Interviewer: A histidine on a helix of type-4 uracil-DNA glycosylase, our target, meets both chains of this antibody Fv.

The target is: MNAETHNMLNHKNTTKNQQAKLESLYKDYEQCSRCPLAQQGRKHIVFGQGNPQASLMFIGEAPGRDEDIHGIPFIGRAGQLLTKIIQAMNLTREQVYISNVVKCRPPNNRTPLPDERETCKKMLFAEIDIIQPKVICLLGATATQALLGNDMKISPTRGAFFTFRTILTMPTYHPAYLLRNPQAKKIVWEDMKKIMNVLGLSLPVKSGN

The starting antibody is: VH: EVKLHQSGAELVNPGASVKISCKAPGYFYFNQPFEWVKQRPGHGLEWIGEIKPLSGRTNYNEKFKDKATFTADTSSNTAYMQLSSLTSDDSAVYYCAKYSFFYWGQGTTVTVSS VL: DIELTQSPSSMYASLGERVTITCKASQDIDDVLNWFQQKPGKSPKTLIYHTDNLADGVPSRFSGSGSGQDYSLIISSLEFEDMGIYYCLQILEFPLTFGGGTKLELK

Modelled complex:
């Protein structure tokens, strides 16, 4: 039995309380029009999902086309790669929490504008306050800047631990970058192993499962 | 396993109403719509509509707007579909689905007797 | 409403055979098409989402392709457990609409 399983058993009652808080948060944003993205062609507002008491939270940039169509974060090609990374850590999507800085798809998948990011990250910060993860993994430059500062650059910061509101926080490359640059997959895996060490997870051995 | 749990089979008289439940386990994608689907024997699948459980907002297929009524109870992660004024055409298996149709209930058979 | 026409409505195929099932939309659905498998007495199971994304746990012999109005589900080498009915679904616009189904039987 690993530390993640033990934590889940001990927090059963508080999981319902945190889920109710996330429900209240998302209800407030279900028809959100606080920034211009609400009127620029989104099909869905793509909220975060996962374990309300997750020890590990992944934060990306914004929904892509697949995410917008299905209303599910990280479900397209980049999301499938993230799922495989989570599985390699001997975790499931249901055991972690997955969200984005911006919950509405920008037109043509452009990078969110600064005012869009600043407006929407209030919801992200509420998610973090409710979930209280042990580790945050920031996926790409937009997420890194949103939590750690606008002048933070992904390449020199990835793989190092920083602190966001007392929570250990590590930037790494976005899975979409890995689709274009497969050689960086080993680098991201080294970053994941550091996160696993902090969480007390054993490194996976390729066995018949 | 992450399957939705539907209420049991119903045998009902013409003109009656029936209410089918669909329970999602735990915190299983609590903010995703519940979808409802009809399947008559030897026929295909028909989308009845959906309900967003947090707000109660609904989207009905026009064919079913006078037949089906959706409600949801977020505290129990349960959605309900009421079918009214039942006729033999309403005899079918009814499914719920969630998470953009990645997860389905086991189906609820409704039989409208003569 | 967007109509989805599946072809063929039924077919027989041999083990190991390559099977192609098509789904034609009445208008451009911008690749927003899912494929499901339903075995007798069971609930539908998602195979493919957004034209060509293989759902988790689905064998790699399944694949999807298409664009615009024309979409295909392909089974590269038919296995016994692949018998059943296959449906396409568009989720671009309400009402969401299913194709009529394709029954796949062992020859």
């Amino acid at each position: 039995m690993n530390a993640e399983t033990h934590n889940m058993l001990n927090h059963k009652n508080t999981t319902k309380n945190q889920q109710a808080k996330l429900e209240s948060l998302y209800k407030d944003y279900e028809q959100c029009s606080r920034c211009p993205l609400a009127q620029q062609g989104r099909k869905h507002i793509v909220f975060g999902q996962g374990n309300p008491q997750a020890s590990l939270m992944f934060i990306g940039e914004a929904p892509g086309r697949d995410e917008d169509i299905h209303g599910i974060p990280f479900i397209g090609r980049a999301g499938q790669l993230l799922t495989k990374i989570i599985q390699a850590m001997n975790l499931t999507r249901e055991q972690v929490y997955i969200s984005n800085v911006v919950k509405c798809r920008p037109p043509n998948n452009r990078t969110p504008l600064p005012d869009e990011r600043e407006t929407c990250k209030k919801m992200l910060f509420a998610e973090i306050d409710i979930i209280q993860p042990k580790v945050i993994c920031l996926l790409g430059a937009t997420a890194t800047q949103a939590l750690l500062g606008n002048d933070m650059k992904i390449s020199p910061t990835r793989g190092a631990f920083f602190t966001f509101r007392t929570i250990l926080t590590m930037p790494t490359y976005h899975p979409a970058y890995l689709l274009r640059n497969p050689q960086a997959k080993k680098i991201v895996w080294e970053d994941m192993k550091k996160i696993m060490n902090v969480l007390g997870l054993s490194l996976p051995v390729k066995s018949g499962n | 396993e992450v399957k939705l749990h539907q209420s049991g089979a119903e045998l009902v008289n013409p003109g009656a109403s029936v209410k089918i439940s669909c329970k999602a386990p735990g915190y299983f994608y609590f903010n995703q719509p519940f979808e409802w689907v009809k399947q008559r024997p030897g026929h295909g699948l028909e989308w009845i509509g959906e309900i967003k459980p947090l707000s109660g907002r609904t989207n009905y297929n026009e064919k079913f707007k006078d037949k089906a009524t959706f409600t949801a109870d977020t505290s129990s992660n349960t959605a309900y579909m009421q079918l009214s004024s039942l006729t033999s055409d309403d005899s079918a298996v009814y499914y719920c689905a969630k998470y953009s149709f990645f997860y389905w209930g086991q189906g609820t058979t409704v039989t409208v007797s003569s | 409403d967007i109509e989805l026409t599946q072809s063929p409505s039924s077919m027989y195929a041999s083990l190991g055979e390559r099977v192609t099932i098509t789904c034609k939309a009445s208008q451009d659905i911008d690749d927003v098409l899912n494929w499901f498998q339903q075995k007798p007495g069971k609930s539908p199971k998602t195979l493919i989402y957004h034209t060509d994304n293989l759902a988790d746990g689905v064998p790699s012999r399944f694949s999807g392709s298409g664009s615009g109005q024309d979409y295909s589900l392909i089974i590269s080498s038919l296995e016994f457990e692949d018998m059943g009915i296959y449906y396409c679904l568009q989720i671009l616009e309400f009402p969401l609409t299913f194709g009529g189904g394709t029954k796949l039987e062992l020859k």

What surrounds that histidine?

Designer: Numbering sequentially along each chain, target His70 touches heavy-chain Ser100 and light-chain Tyr49 and Ile91. All structures and outcomes here are computed, not measured, with binding judged by scoring modelled interfaces. Each step is compared with the reference, the best design so far.

Interviewer: What does heavy-chain N31K do in CDR-H1?

Designer: It is predicted to be very harmful. Asn31 rests against target Tyr26. A long, charged lysine may not fit there, but the complex cannot be modelled reliably enough to tell.

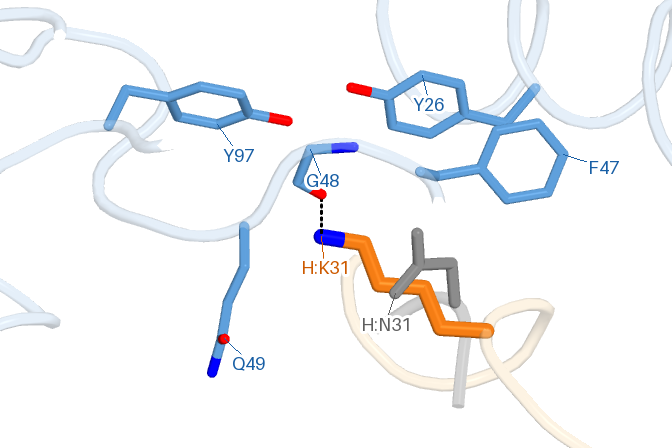
Heavy-chain N31K, with the old side chain gray, the new one orange, and target residues including Tyr26 and Gly48 blue. Each close-up shows one of several predicted models, with close polar atoms joined by dashes; a bond that most other predictions lack is treated as absent in the text.

Interviewer: And heavy-chain Y27K+Y29L, in the same loop?

Designer: The pair is superior by the score and becomes the reference. Tyr27 touches target Thr15, Gln19, Asn51 and Pro52, while Lys27 keeps only Gln19. Leu29 gives up Tyr29's hydrogen bond to target Glu94. These losses don't explain the gain.

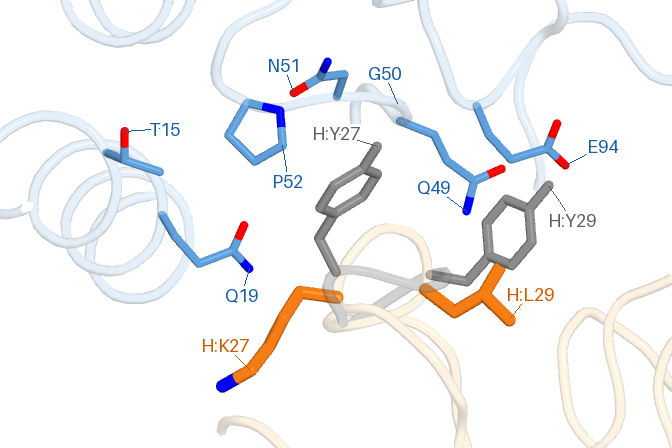
Heavy-chain Y27K+Y29L near target Gln19, Pro52 and Glu94.

Interviewer: What about heavy-chain S55R + light-chain Y49F?

Designer: That is computed to be unfavorable, so the reference stands. In CDR-H2, Arg55 trades serine's hydrogen bond to target Glu30 for a salt bridge and reaches target Lys27. In the framework, Phe49 keeps ring contact with target His70 and Ile75 but loses tyrosine's hydrogen bonds to the Ile75 backbone and Gln80. Either replacement could be responsible.

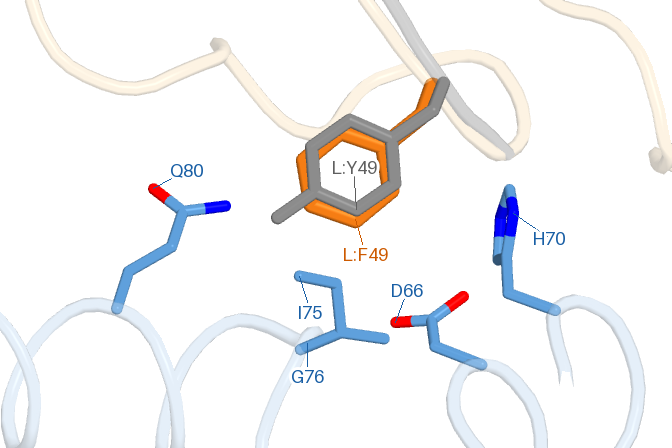
Light-chain Y49F beside target His70, Ile75 and Gln80.

Interviewer: How does heavy-chain F30T fare in CDR-H1?

Designer: It is far inferior by the score. Phe30 lies against target Leu22, Glu23 and Tyr26. Threonine hydrogen-bonds to target Gln19 and Glu23 but leaves Leu22 and Tyr26, suggesting that covering this helix face matters more than adding polar bonds.

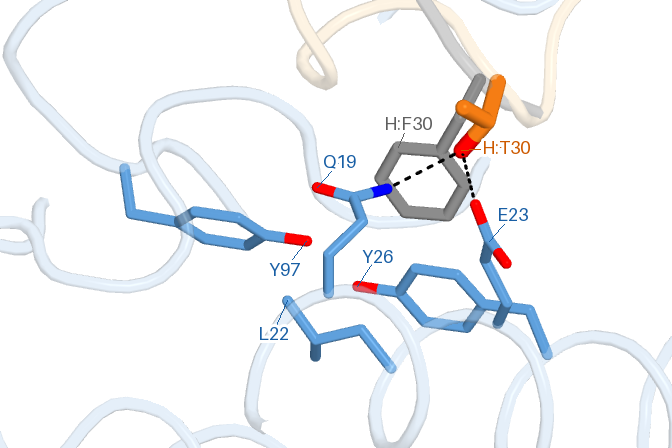
Heavy-chain F30T with target Gln19, Leu22, Glu23 and Tyr26.

Interviewer: And heavy-chain R57H+Y99M, in CDR-H2 and CDR-H3?

Designer: Together they are predicted to be very harmful. His57 only grazes target Gln31, which arginine hydrogen-bonds. Met99 keeps target Ile72 but loses tyrosine's bond to Gln49, and neighbouring heavy-chain Ser100 loses its bond to target His70. The effects can't be separated.

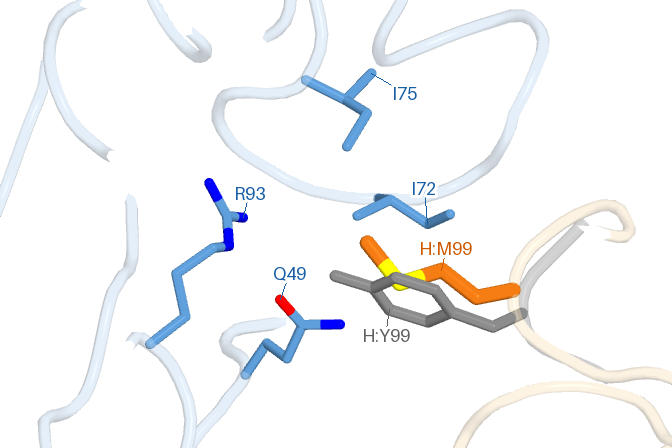
Heavy-chain Y99M near target Gln49 and Ile72.

Interviewer: What comes of light-chain D30E in CDR-L1?

Designer: It is predicted to be harmless, but isn't kept. The hydrogen bond to target Arg65 uses this residue's backbone, which probably explains why a longer side chain changes little.

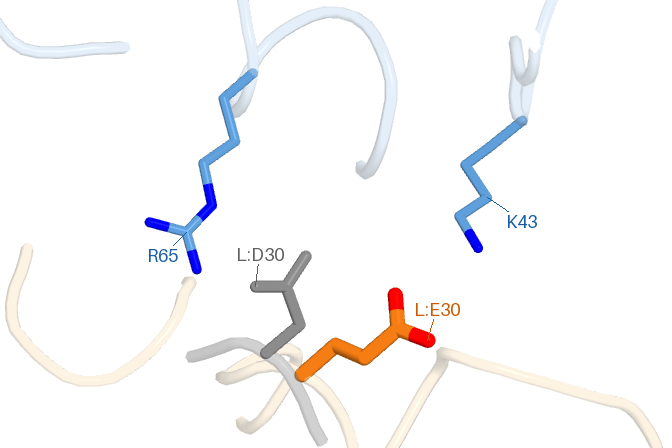
Light-chain D30E with target Lys43 and Arg65.

Interviewer: And heavy-chain S100T + light-chain D30Q?

Designer: This step is computed to be strongly unfavorable. In the reference, Ser100 hydrogen-bonds to target His70, and Asp30's backbone to target Arg65. Threonine's extra methyl might crowd the histidine, but the new arrangement is uncertain and neither replacement is isolated.

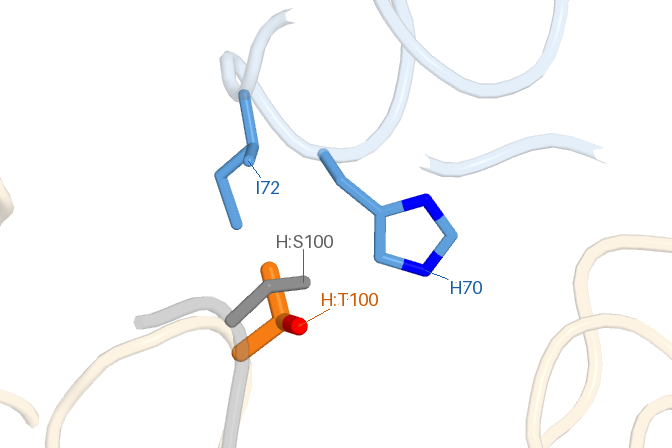
Heavy-chain S100T beside target His70 and Ile72.

Interviewer: What does heavy-chain Q32R do in CDR-H1?

Designer: By the score, it is inferior. Gln32 hydrogen-bonds to the backbone of target Gly71. Arginine still touches Gly71 but bonds to the His70 backbone instead, so glutamine's shorter reach may suit this spot better.

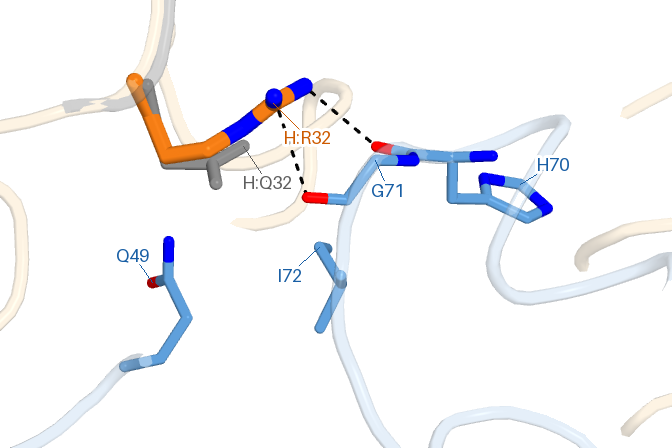
Heavy-chain Q32R near target His70 and Gly71.

Interviewer: How about heavy-chain F30W+S55K?

Designer: The combination is far inferior by the score. It alters both Phe30's fit against the target Leu22 helix and Ser55's bond to target Glu30. Both newcomers are larger, but without a trustworthy model of the complex, crowding is only a guess.

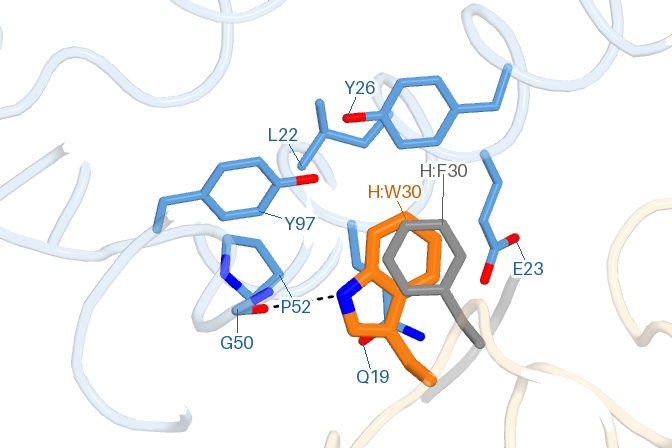
Heavy-chain F30W with target Leu22, Glu23 and Tyr26.

Interviewer: And heavy-chain N31F+Y99T?

Designer: That is predicted to be very harmful. Asn31 touches target Tyr26 and bonds to the Gly48 backbone, while Tyr99 meets target Gln49 and Ile72. Phenylalanine lacks the amide and threonine the reach, though no dependable placement emerges to confirm either explanation.

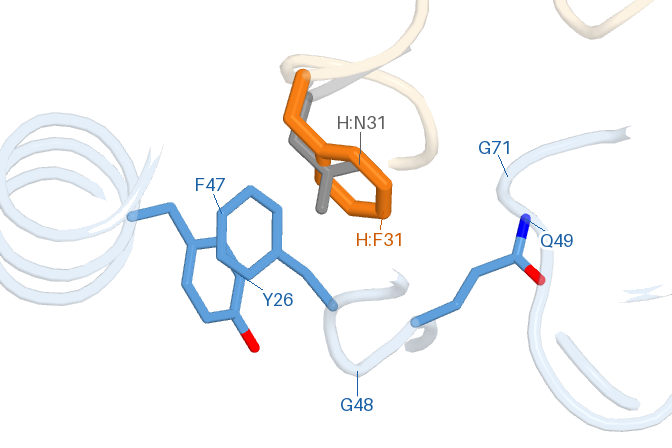
Heavy-chain N31F near target Tyr26, Gly48 and Gln49.

Interviewer: What happens with light-chain Y49N?

Designer: It is computed to be strongly unfavorable. Asparagine hydrogen-bonds to target His70 but loses tyrosine's contacts with Ile75 and Gln80. The backbone bond from light-chain Leu54 to target Gln80 also goes. Spanning this patch seems to need tyrosine's length.

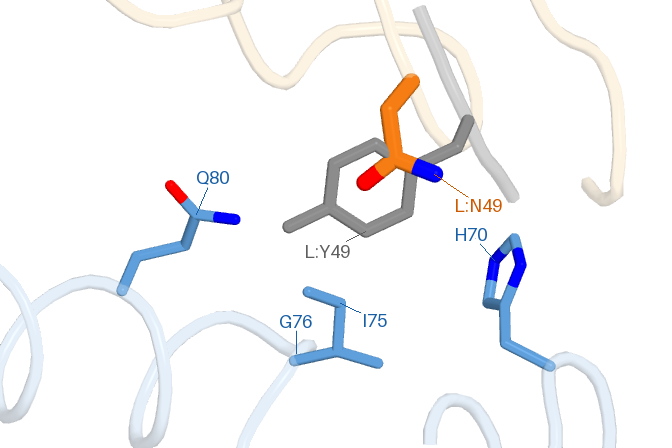
Light-chain Y49N beside target His70, Ile75 and Gln80.

Interviewer: And next door, light-chain H50N in CDR-L2?

Designer: Predicted to be helpful, it joins the reference. His50 hydrogen-bonds to target Arg65 and Asp66, whereas Asn50 bonds to target Asp66 and His70. The compact amide, both donor and acceptor, may match this helix better, even though heavy-chain Tyr99 loses target Gln49 in this model.

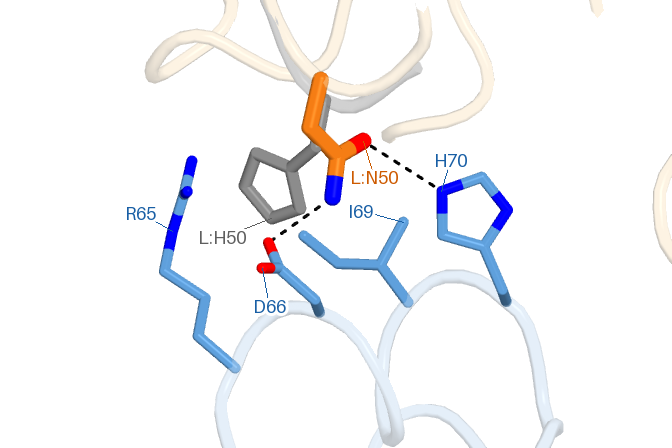
Light-chain H50N with target Arg65, Asp66 and His70.

Interviewer: What does light-chain D30E do on this background?

Designer: It is about level by the score, so Asp30 stays. Glutamate keeps the backbone bond to target Arg65 but lacks the salt bridge aspartate now shows, suggesting that bridge contributes little.

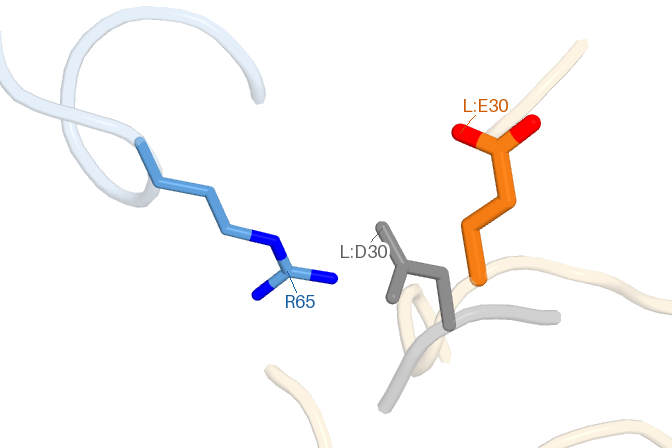
Light-chain D30E beside target Arg65.

Interviewer: How about heavy-chain F28N in CDR-H1?

Designer: The replacement is predicted to be harmless and isn't carried forward. Phe28 touches target Glu94, and asparagine touches both Glu94 and Gly50. An aromatic ring appears dispensable here.

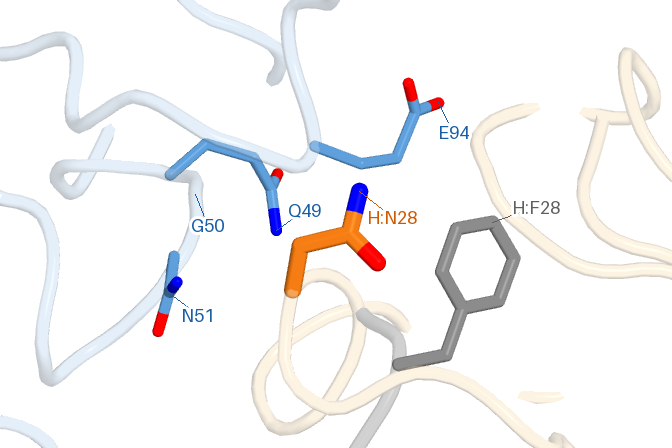
Heavy-chain F28N near target Gly50 and Glu94, with the old binder laid onto the new pose.

Interviewer: And light-chain V32S in CDR-L1?

Designer: It is computed to be favorable and enters the reference. Valine and serine both touch target Ile69, while light-chain Asn50 now settles against target Asp66. The smaller side chain may let that neighbour sit closer.

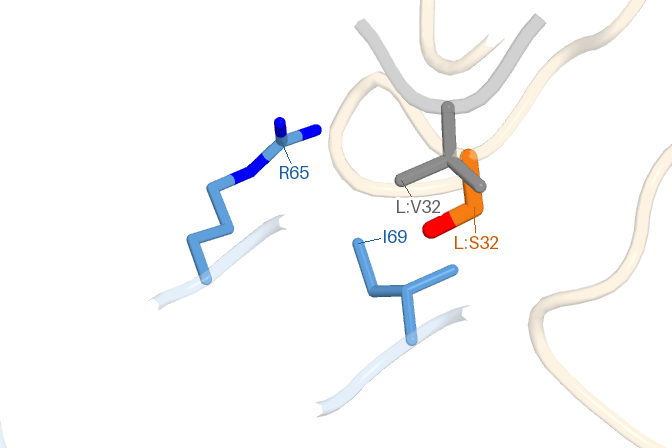
Light-chain V32S with target Arg65 and Ile69.

Interviewer: What does light-chain N53L do in CDR-L2?

Designer: It is superior by the score and is kept. Asn53's hydrogen bond to target Asp66 gives way to leucine resting against target Gly76 and Arg77. Glycine's exposed backbone and arginine's aliphatic stem plausibly suit a nonpolar partner.

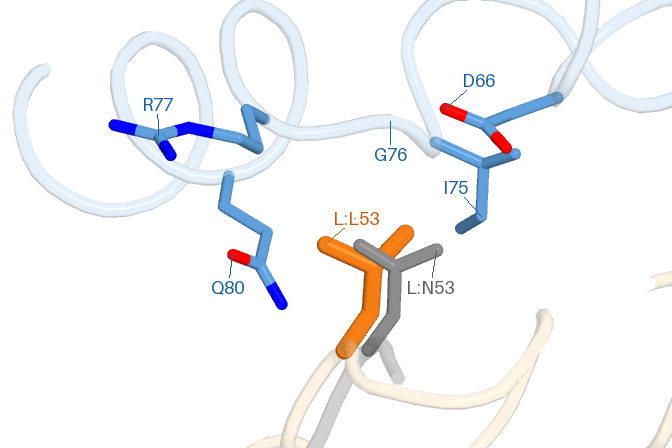
Light-chain N53L near target Asp66, Gly76 and Arg77.

Interviewer: And heavy-chain Q32F+L54E?

Designer: The pair is predicted to be harmful and is dropped. Phe32 touches target Gly71 and Ile72 but loses glutamine's bond to the Gly71 backbone. In CDR-H2, Glu54 puts a negative charge beside target Glu23, which leucine simply touches. Heavy-chain Asn31 also loses its bond to target Gly48. Repulsion and lost bonds may both contribute.

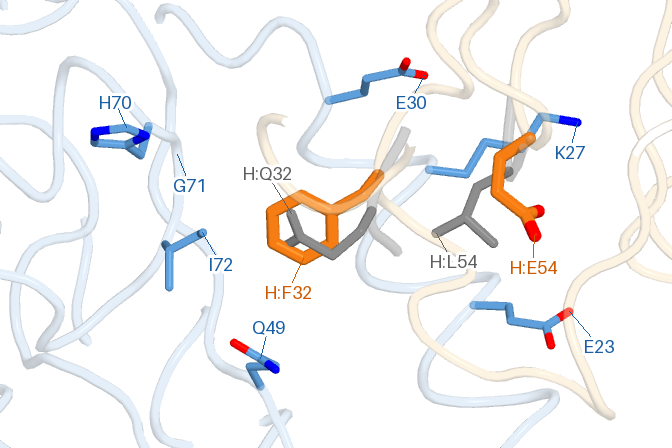
Heavy-chain Q32F+L54E with target Glu23, Gly71 and Ile72.

Interviewer: Which design is best overall?

Designer: The one carrying heavy-chain Y27K+Y29L and light-chain V32S+H50N+N53L. It is far superior to the start by the score, and its interface is confidently predicted.

Its sequence is: VH: EVKLHQSGAELVNPGASVKISCKAPGKFLFNQPFEWVKQRPGHGLEWIGEIKPLSGRTNYNEKFKDKATFTADTSSNTAYMQLSSLTSDDSAVYYCAKYSFFYWGQGTTVTVSS VL: DIELTQSPSSMYASLGERVTITCKASQDIDDSLNWFQQKPGKSPKTLIYNTDLLADGVPSRFSGSGSGQDYSLIISSLEFEDMGIYYCLQILEFPLTFGGGTKLELK

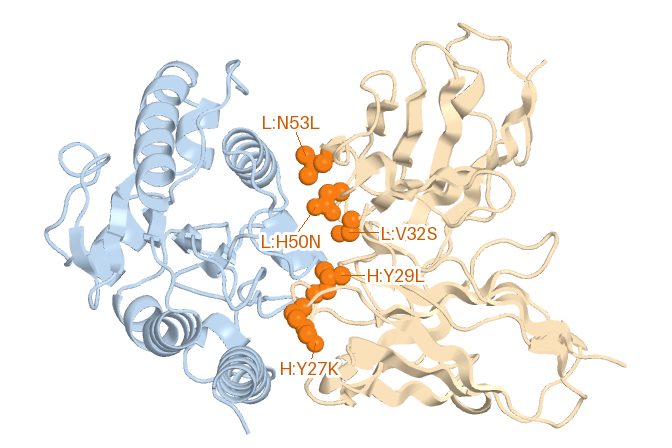
The whole final complex, with the target pale blue, the binder pale orange, and side chains that differ from the start as orange spheres.

Interviewer: So what does this target want from a binder?

Designer: On the light-chain side, the predictions favor Tyr49 spanning target His70, Ile75 and Gln80. They also favor a compact amide at 50 between target Asp66 and His70, a small serine at 32 by target Ile69, and leucine at 53 against target Gly76 and Arg77. Either acidic residue serves at 30.

On the heavy-chain side, they favor phenylalanine at 30 against target Leu22 and Tyr26, with neutral amides at 31 and 32 bonding to the target backbone. Ser55, Arg57, Tyr99 and Ser100 look worth keeping for their hydrogen bonds, although that evidence comes only from paired replacements.

They argue against swapping heavy-chain Phe30 or light-chain Tyr49 for small polar residues, against long positive side chains at heavy-chain 31 and 32, and, more tentatively, against an acid at heavy-chain 54 facing target Glu23.